Substitutions in a minibinder against a group I intron endonuclease

The target is a group I intron endonuclease from Bacillota.

Target sequence: MDRHKELKTLYKQMSFPIGIFQIKNQVNGKTFIGSSKNLNSVFNRHRFQLKMNSHKNKNLQEEWNQYGPEAYSFDILETLKTDDIATENLPDVLASLEEKWLNSLKPYNEHGYNPPPKAKEDSRVS

Starting minibinder sequence: NNASNLSEAEVNRIIDRLYQLMDDAVENGGSSAEVLETIESFAEYLSDEQYLDVLEYYFEVKPYMD

In silico complex, binder last:
Amino acid sequence: MDRHKELKTLYKQMSFPIGIFQIKNQVNGKTFIGSSKNLNSVFNRHRFQLKMNSHKNKNLQEEWNQYGPEAYSFDILETLKTDDIATENLPDVLASLEEKWLNSLKPYNEHGYNPPPKAKEDSRVS
Amino acid sequence: NNASNLSEAEVNRIIDRLYQLMDDAVENGGSSAEVLETIESFAEYLSDEQYLDVLEYYFEVKPYMD
């Protein structure tokens, strides 16, 4: 009866490997970069959505359909060591790590599937 | 089991719909409580691993709802 309630409670108490991943087209070299607080689960979701033709990144979906699943690798780029990171700081640390990888790989347009960054507006009052 | 078990394709459509529900709620500012209720109404059709993957995404995107 309460199996799913038990699983949900257990999930909230679990810790998972945290870090930066990529989904890379090995044929043309394009990559998609993301971060996740659960690296084990994130690949399952992406593979599932791509298999179902329902992934919200339409460029990645289109090329997945064109090149096939065998053209893609799913890689962990870096894991966070969380021993010394306060829980309230974890989102900022993860965002900084993702930004490092985005700046290194620039996975936009012909180089990848990430949406290009929007124009900077944080220097403007509005 | 000869009762009520869904085919693999039917289970996959449920999971796909649940992910789409979450993405729609993020885009439109939908209710996180209603999304979770919907996930739990379908949970009996999911394996433990499938349920936990759906739940992981729910908690990842919950801050962007409401």

Every structure here is a prediction, and each statement about binding is inferred from those models, with nothing measured.

1. The first variant, Y51R, is expected to be a much weaker binder than the starting design. The binder's Tyr51, on helix 3, lies against His4 and Leu7 on a target helix, and with arginine there the binder can no longer be placed reliably. A likely reason is that a flat ring suits this surface, whereas a flexible positive side chain sits poorly near the target's Arg3 and Lys8. Tyr51 stays.

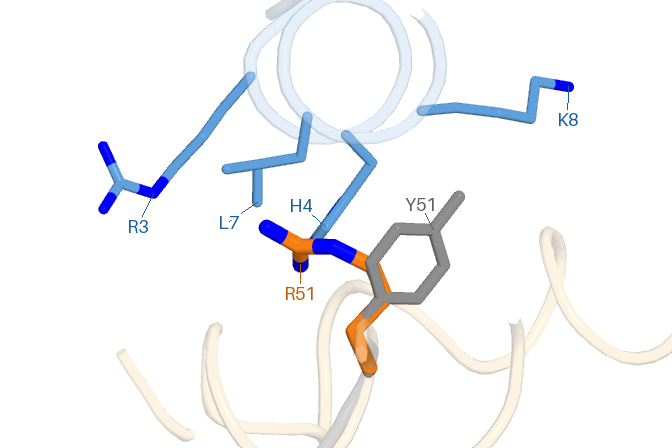
Y51R laid onto the earlier pose, with the old side chain in gray, the new one in orange, and the target's Arg3, His4, Leu7 and Lys8 in blue. Throughout, dashed lines are the polar contacts of just the one model drawn; only those that persist from model to model count as bonds in the text.

2. D16I is expected to give a stronger binder. Asp16, on binder helix 1, touches the target's Phe48 and Met52 and hydrogen-bonds to its Ser54. Isoleucine gives up that bond but rests against all three residues. Covering a greasy patch with a nonpolar side chain, instead of a charge that prefers water, is probably worth more than the hydrogen bond. This becomes the best design so far.

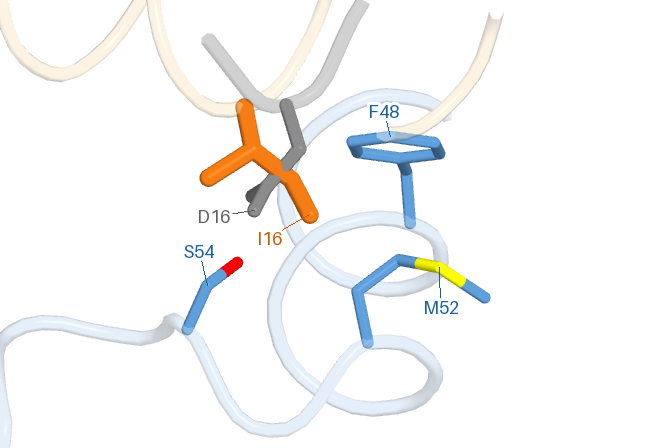
D16I with the target's Phe48, Met52 and Ser54.

3. With I15L, predicted binding is about the same as for the best design so far. Either isomer reaches from helix 1 to the target's Phe48, so the position of the branch seems to matter little. A new hydrogen bond between the binder's Glu49 and the target's Asn44 brings no evident benefit, and Ile15 is kept.

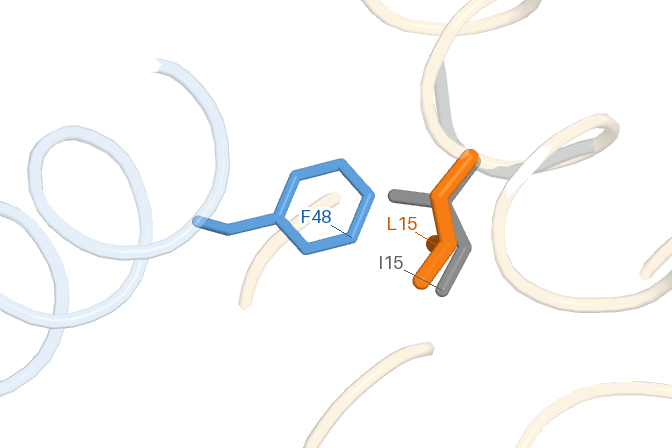
I15L beside the target's Phe48.

4. Combining N12G/D23E/E49D/L55M is expected to make a much weaker binder. Glycine at binder position 12 nearly loses touch with the target's Phe48 and Met52, and the binder's Tyr19 also comes away from Phe48. Glu23 hydrogen-bonds to the target's Gln49 but lacks the salt bridge that Asp23 makes to its Lys56. On helix 3, position 49 has little contact to lose, and Met55 still meets the target's Lys8. Uncovering Phe48 and putting a flexible glycine in a helix are plausible causes, though neither is tested alone. The set is dropped.

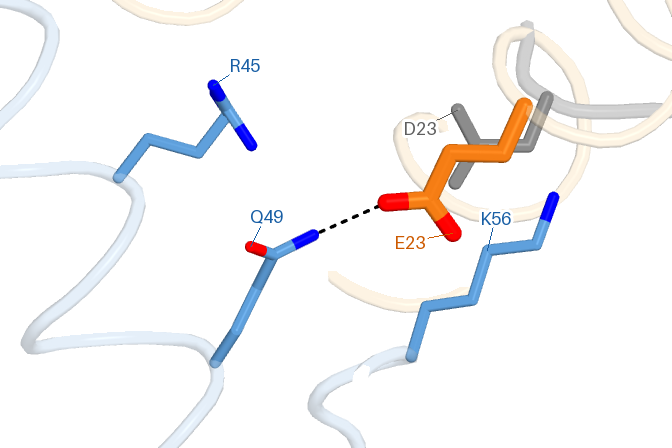
D23E with the target's Arg45, Gln49 and Lys56.

5. Y57L is predicted to be a far weaker binder and is not kept. Tyr57, on binder helix 3, lies against the target's Arg45, and the leucine variant has no dependable binding position. An aromatic ring can stack on the positive end of an arginine, an interaction that leucine cannot offer, which may explain the loss.

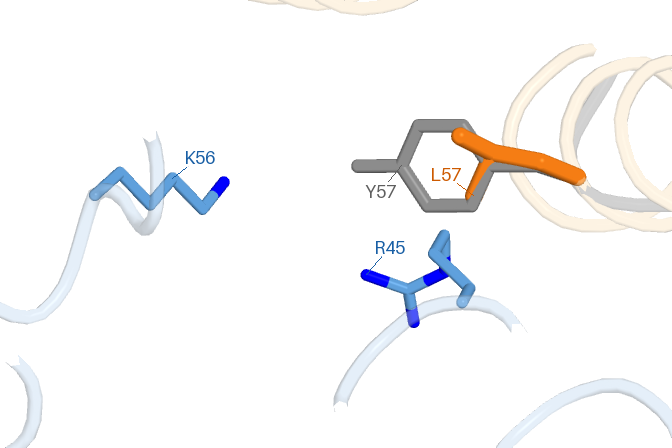
Y57L superimposed on the earlier pose, near the target's Arg45 and Lys56.

6. The variant L36E/D53N/E56A/E60W is expected to be a stronger binder. Glu36, on binder helix 2, forms a salt bridge with the target's Lys8, which leucine only grazes. On helix 3, the marginally engaged Glu60 becomes a tryptophan that spreads over the target's Ser35, Ser36, Lys37 and Leu94. Asn53 and Ala56 lose their predecessors' hydrogen bonds but stay against the target's Asn44 and Tyr11, respectively. Elsewhere, the binder's Leu46 gains a backbone hydrogen bond with the target's His4, and its Phe59 reaches the target's Lys12. The added buried surface and charge pairing could both help, but no single substitution can be credited. All four carry forward in the new best design so far.

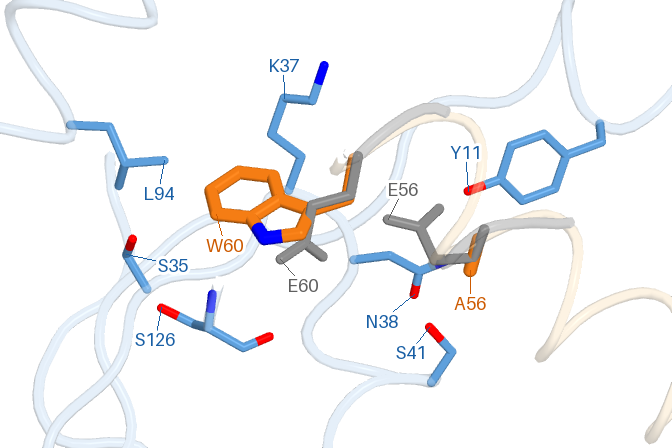
E56A/E60W among the target's Tyr11, Ser35, Lys37, Asn38, Ser41 and Leu94.

7. From V26I/A43L/L52W/L55Q, a weaker binder is expected. Binder position 26 stays off the interface, and Leu43 touches the target's His4 without the backbone hydrogen bond that alanine makes. On helix 3, Trp52 leaves the target's Tyr11 for its Leu7 and Met14, while Gln55 loses Tyr11 and only brushes Lys8. The binder's Tyr51 also parts from His4. Removing both leucines from Tyr11 may loosen the fit between the helices. None of these substitutions is retained.

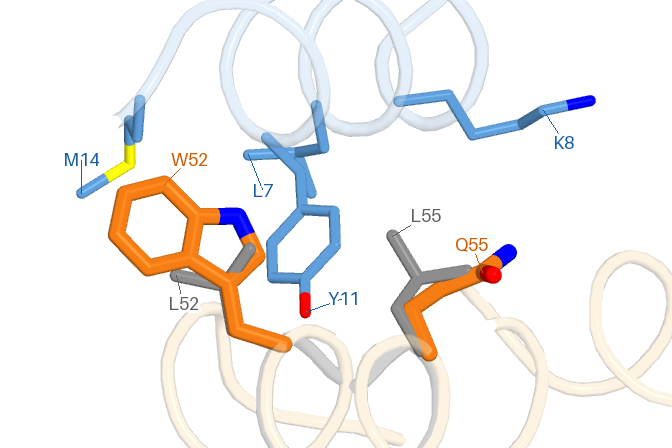
L52W/L55Q with the target's Leu7, Lys8, Tyr11 and Met14.

8. A43W/L46I/N53E/L55Y is expected to bind more weakly than the best design so far. Binder positions 43, on helix 2, and 46, in the following loop, both lose their backbone hydrogen bonds with the target's His4, although the binder's Glu40 and Tyr51 form new bonds to it. Glu53 adds one to the target's Asn44, and Tyr55 keeps leucine's partners. The contacts do not clearly explain the result, but extra side-chain hydrogen bonds evidently guarantee no gain. The variant is set aside.

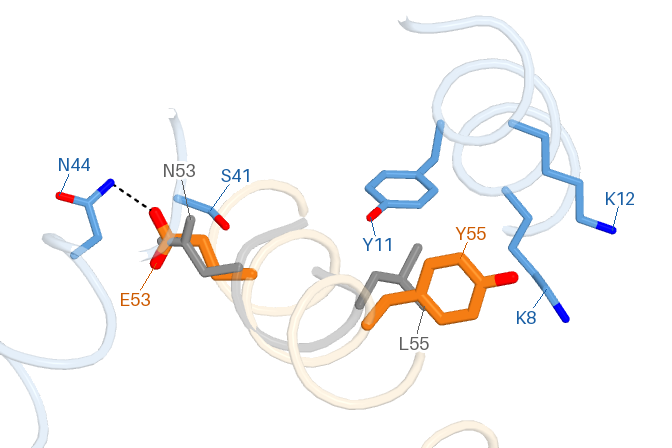
N53E/L55Y with the target's Lys8, Tyr11, Lys12, Ser41 and Asn44.

9. For Y19H/E36N/A56V/Y57M, the prediction is a much weaker binder. The modelled complex is too uncertain to show new contacts. The substitutions remove both binder tyrosines that meet the target's Arg45, along with a negative charge paired with its Lys8. Losing Tyr57 could be enough, judging by Y57L, but the other changes may contribute. The best design so far stands.

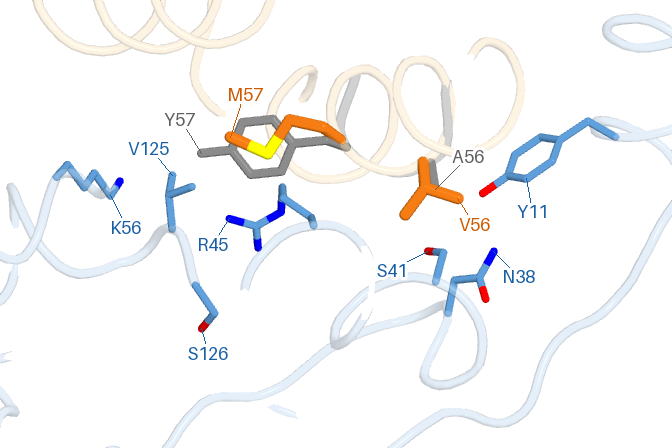
A56V/Y57M placed on the earlier pose, with the target's Tyr11, Asn38, Ser41, Arg45 and Lys56.

10. A43M/Y57M/W60F/V61I is likewise expected to be a far weaker binder, with no trustworthy placement on the target. Phenylalanine at binder position 60 offers less surface than the tryptophan covering the target's Ser35 to Lys37 and Leu94, while the binder's Val61 has no lasting contact to lose. Replacing Tyr57 is again a suspect, although it is not isolated here. Nothing is carried forward.

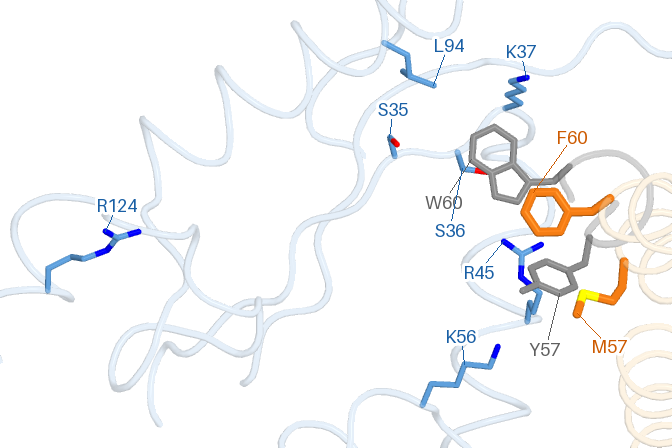
Y57M/W60F with the target's Ser35, Ser36, Lys37, Arg45, Lys56 and Leu94.

11. With I16V/Y19F/A43I/E44D, the design is expected to be a comparable binder. On helix 1, Val16 retains the target's Phe48, Met52 and Ser54, and Phe19 retains its Arg45 and Phe48, suggesting that the ring at 19 matters more than the hydroxyl. Helix 2 trades contacts: Ile43 makes its backbone hydrogen bond with the target's Arg3 instead of His4, Glu36 bonds to His4, and Glu40 loses its salt bridge to the target's Lys8 while approaching its like-charged Asp2. The binder's Leu46 loses its bond to His4. Gains and losses may cancel, and the set is not adopted.

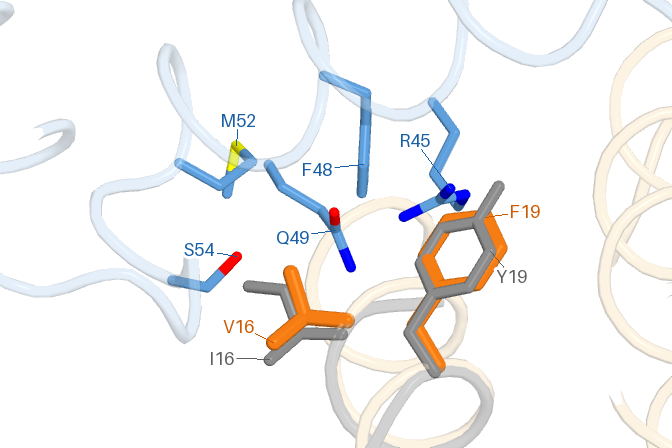
I16V/Y19F with the target's Arg45, Phe48, Gln49, Met52 and Ser54.

12. N53D, a return to the starting residue, leaves expected binding essentially unchanged. Aspartate restores the hydrogen bonds from binder helix 3 to the target's Ser41 and Asn44, but they may only repay the cost of drawing a charge out of water. This suggests that D53N is not what drives the gain in variant 6. Asn53 remains.

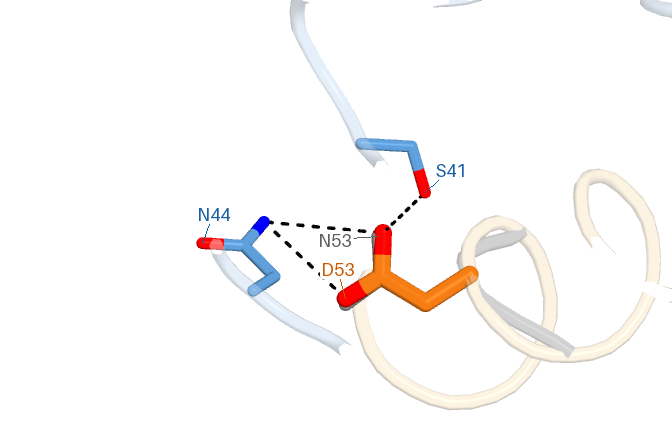
N53D beside the target's Ser41 and Asn44.

13. I16F is expected to yield a weaker binder. Phenylalanine still touches the target's Phe48 and Ser54 but loses its Met52. Since isoleucine improves on aspartate, and valine is tolerated in combination, this site seems to prefer a compact nonpolar side chain to either a charge or a large ring. The binder keeps Ile16.

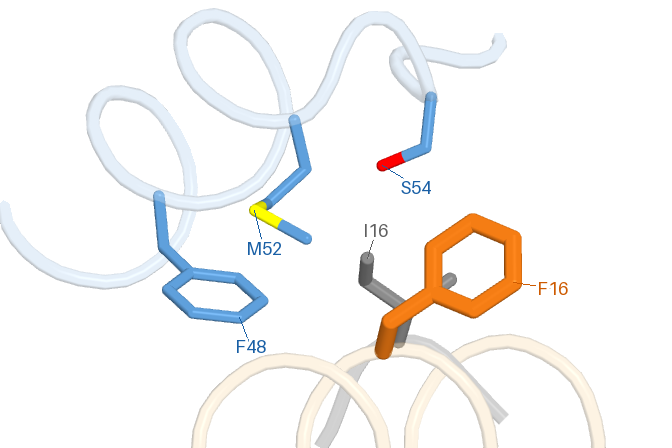
I16F with the target's Phe48, Met52 and Ser54.

14. E44V is predicted to be neither a stronger nor a weaker binder. Glu44, on binder helix 2, only skims the target's His4, and valine instead meets its Met1. Chain ends are often mobile, so that contact may be worth little. Glu44 is retained.

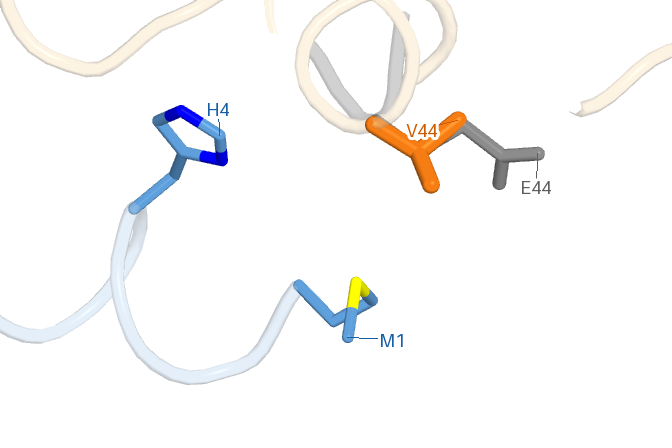
E44V near the target's Met1 and His4.

15. I15V/E40P/L46Q/L52E is expected to be a much weaker binder, and it sits differently on the target. The binder's Val15 and Gln46 lose steady contact. Position 40 trades its salt bridge to the target's Lys8 for contact with its Phe48 and Met52, while position 52 leaves the target's Tyr11 to pair with its Arg45. Proline may distort helix 2, and glutamate probably suits Tyr11 poorly, so the new salt bridge is best read as part of a displaced binder. The variant is discarded.

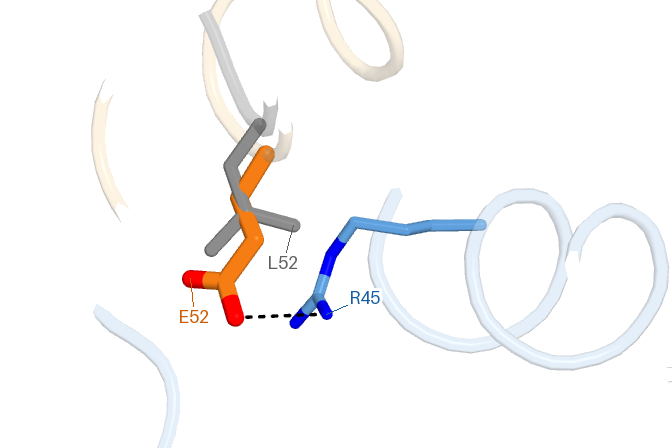
L52E and the target's Arg45, with the old binder laid onto the new pose.

16. With N12Y/E49R/L55V/F59M, a far weaker binder is expected, and no reliable complex emerges. Tyrosine may crowd the spot where the binder's Asn12 meets the target's Phe48 and Met52. Replacing the binder's Leu55 and Phe59 could disturb the fit along the target's Lys8, Tyr11 and Lys12. These possibilities cannot be separated, and none of the substitutions is kept.

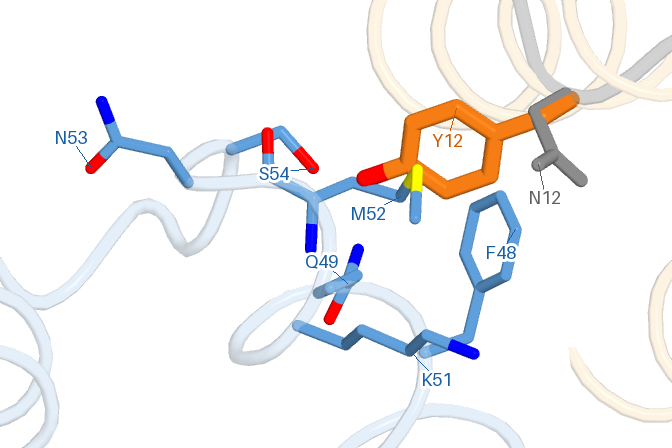
N12Y overlaid on the earlier pose, with the target's Phe48, Gln49, Lys51, Met52, Asn53 and Ser54.

The best design overall is variant 6, which carries D16I/L36E/D53N/E56A/E60W and is expected to be a much stronger binder than the start.

Final sequence: NNASNLSEAEVNRIIIRLYQLMDDAVENGGSSAEVEETIESFAEYLSDEQYLNVLAYYFWVKPYMD

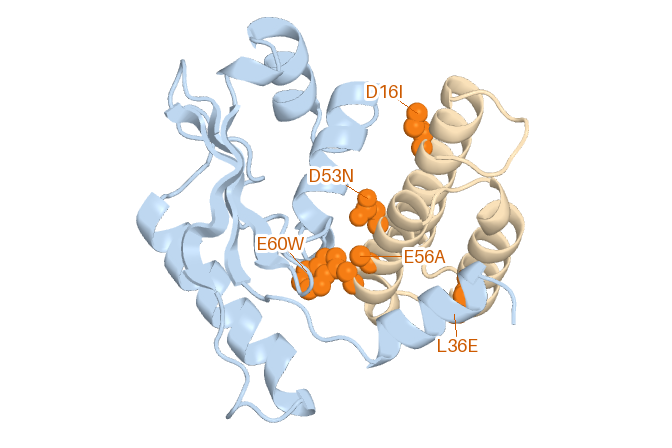
The whole final complex, with the target in pale blue, the binder in pale orange, and side chains that differ from the start as orange spheres.

Against this target, the predictions favor covering its Phe48 and Met52 with binder helix 1, using a compact nonpolar residue at 16, isoleucine or leucine at 15, and tyrosine or phenylalanine at 19. On helix 3, they favor Tyr51 against the target's His4 and Leu7, and Tyr57 against its Arg45. Single substitutions make positions 16, 51 and 57 the firmest lessons.

With less certainty, they favor nonpolar binder residues at 52, 55, 56 and 59 around the target's Tyr11, and tryptophan at 60 over its Ser35 to Lys37 and Leu94. The best model also pairs acidic binder residues with basic target residues (23 with Lys56, 36 and 40 with Lys8, and 48 with Arg3) and keeps backbone hydrogen bonds from 43 and 46 to the target's His4.

The predictions argue against replacing Tyr51 or Tyr57 with the nonaromatic residues tried, and against a bulky ring at 16. Glycine or proline in the contacting helices, and polar replacements for the binder's Leu52 or Leu55, also look risky, though they appear only in combinations. An added hydrogen bond or edge contact does not by itself imply stronger predicted binding.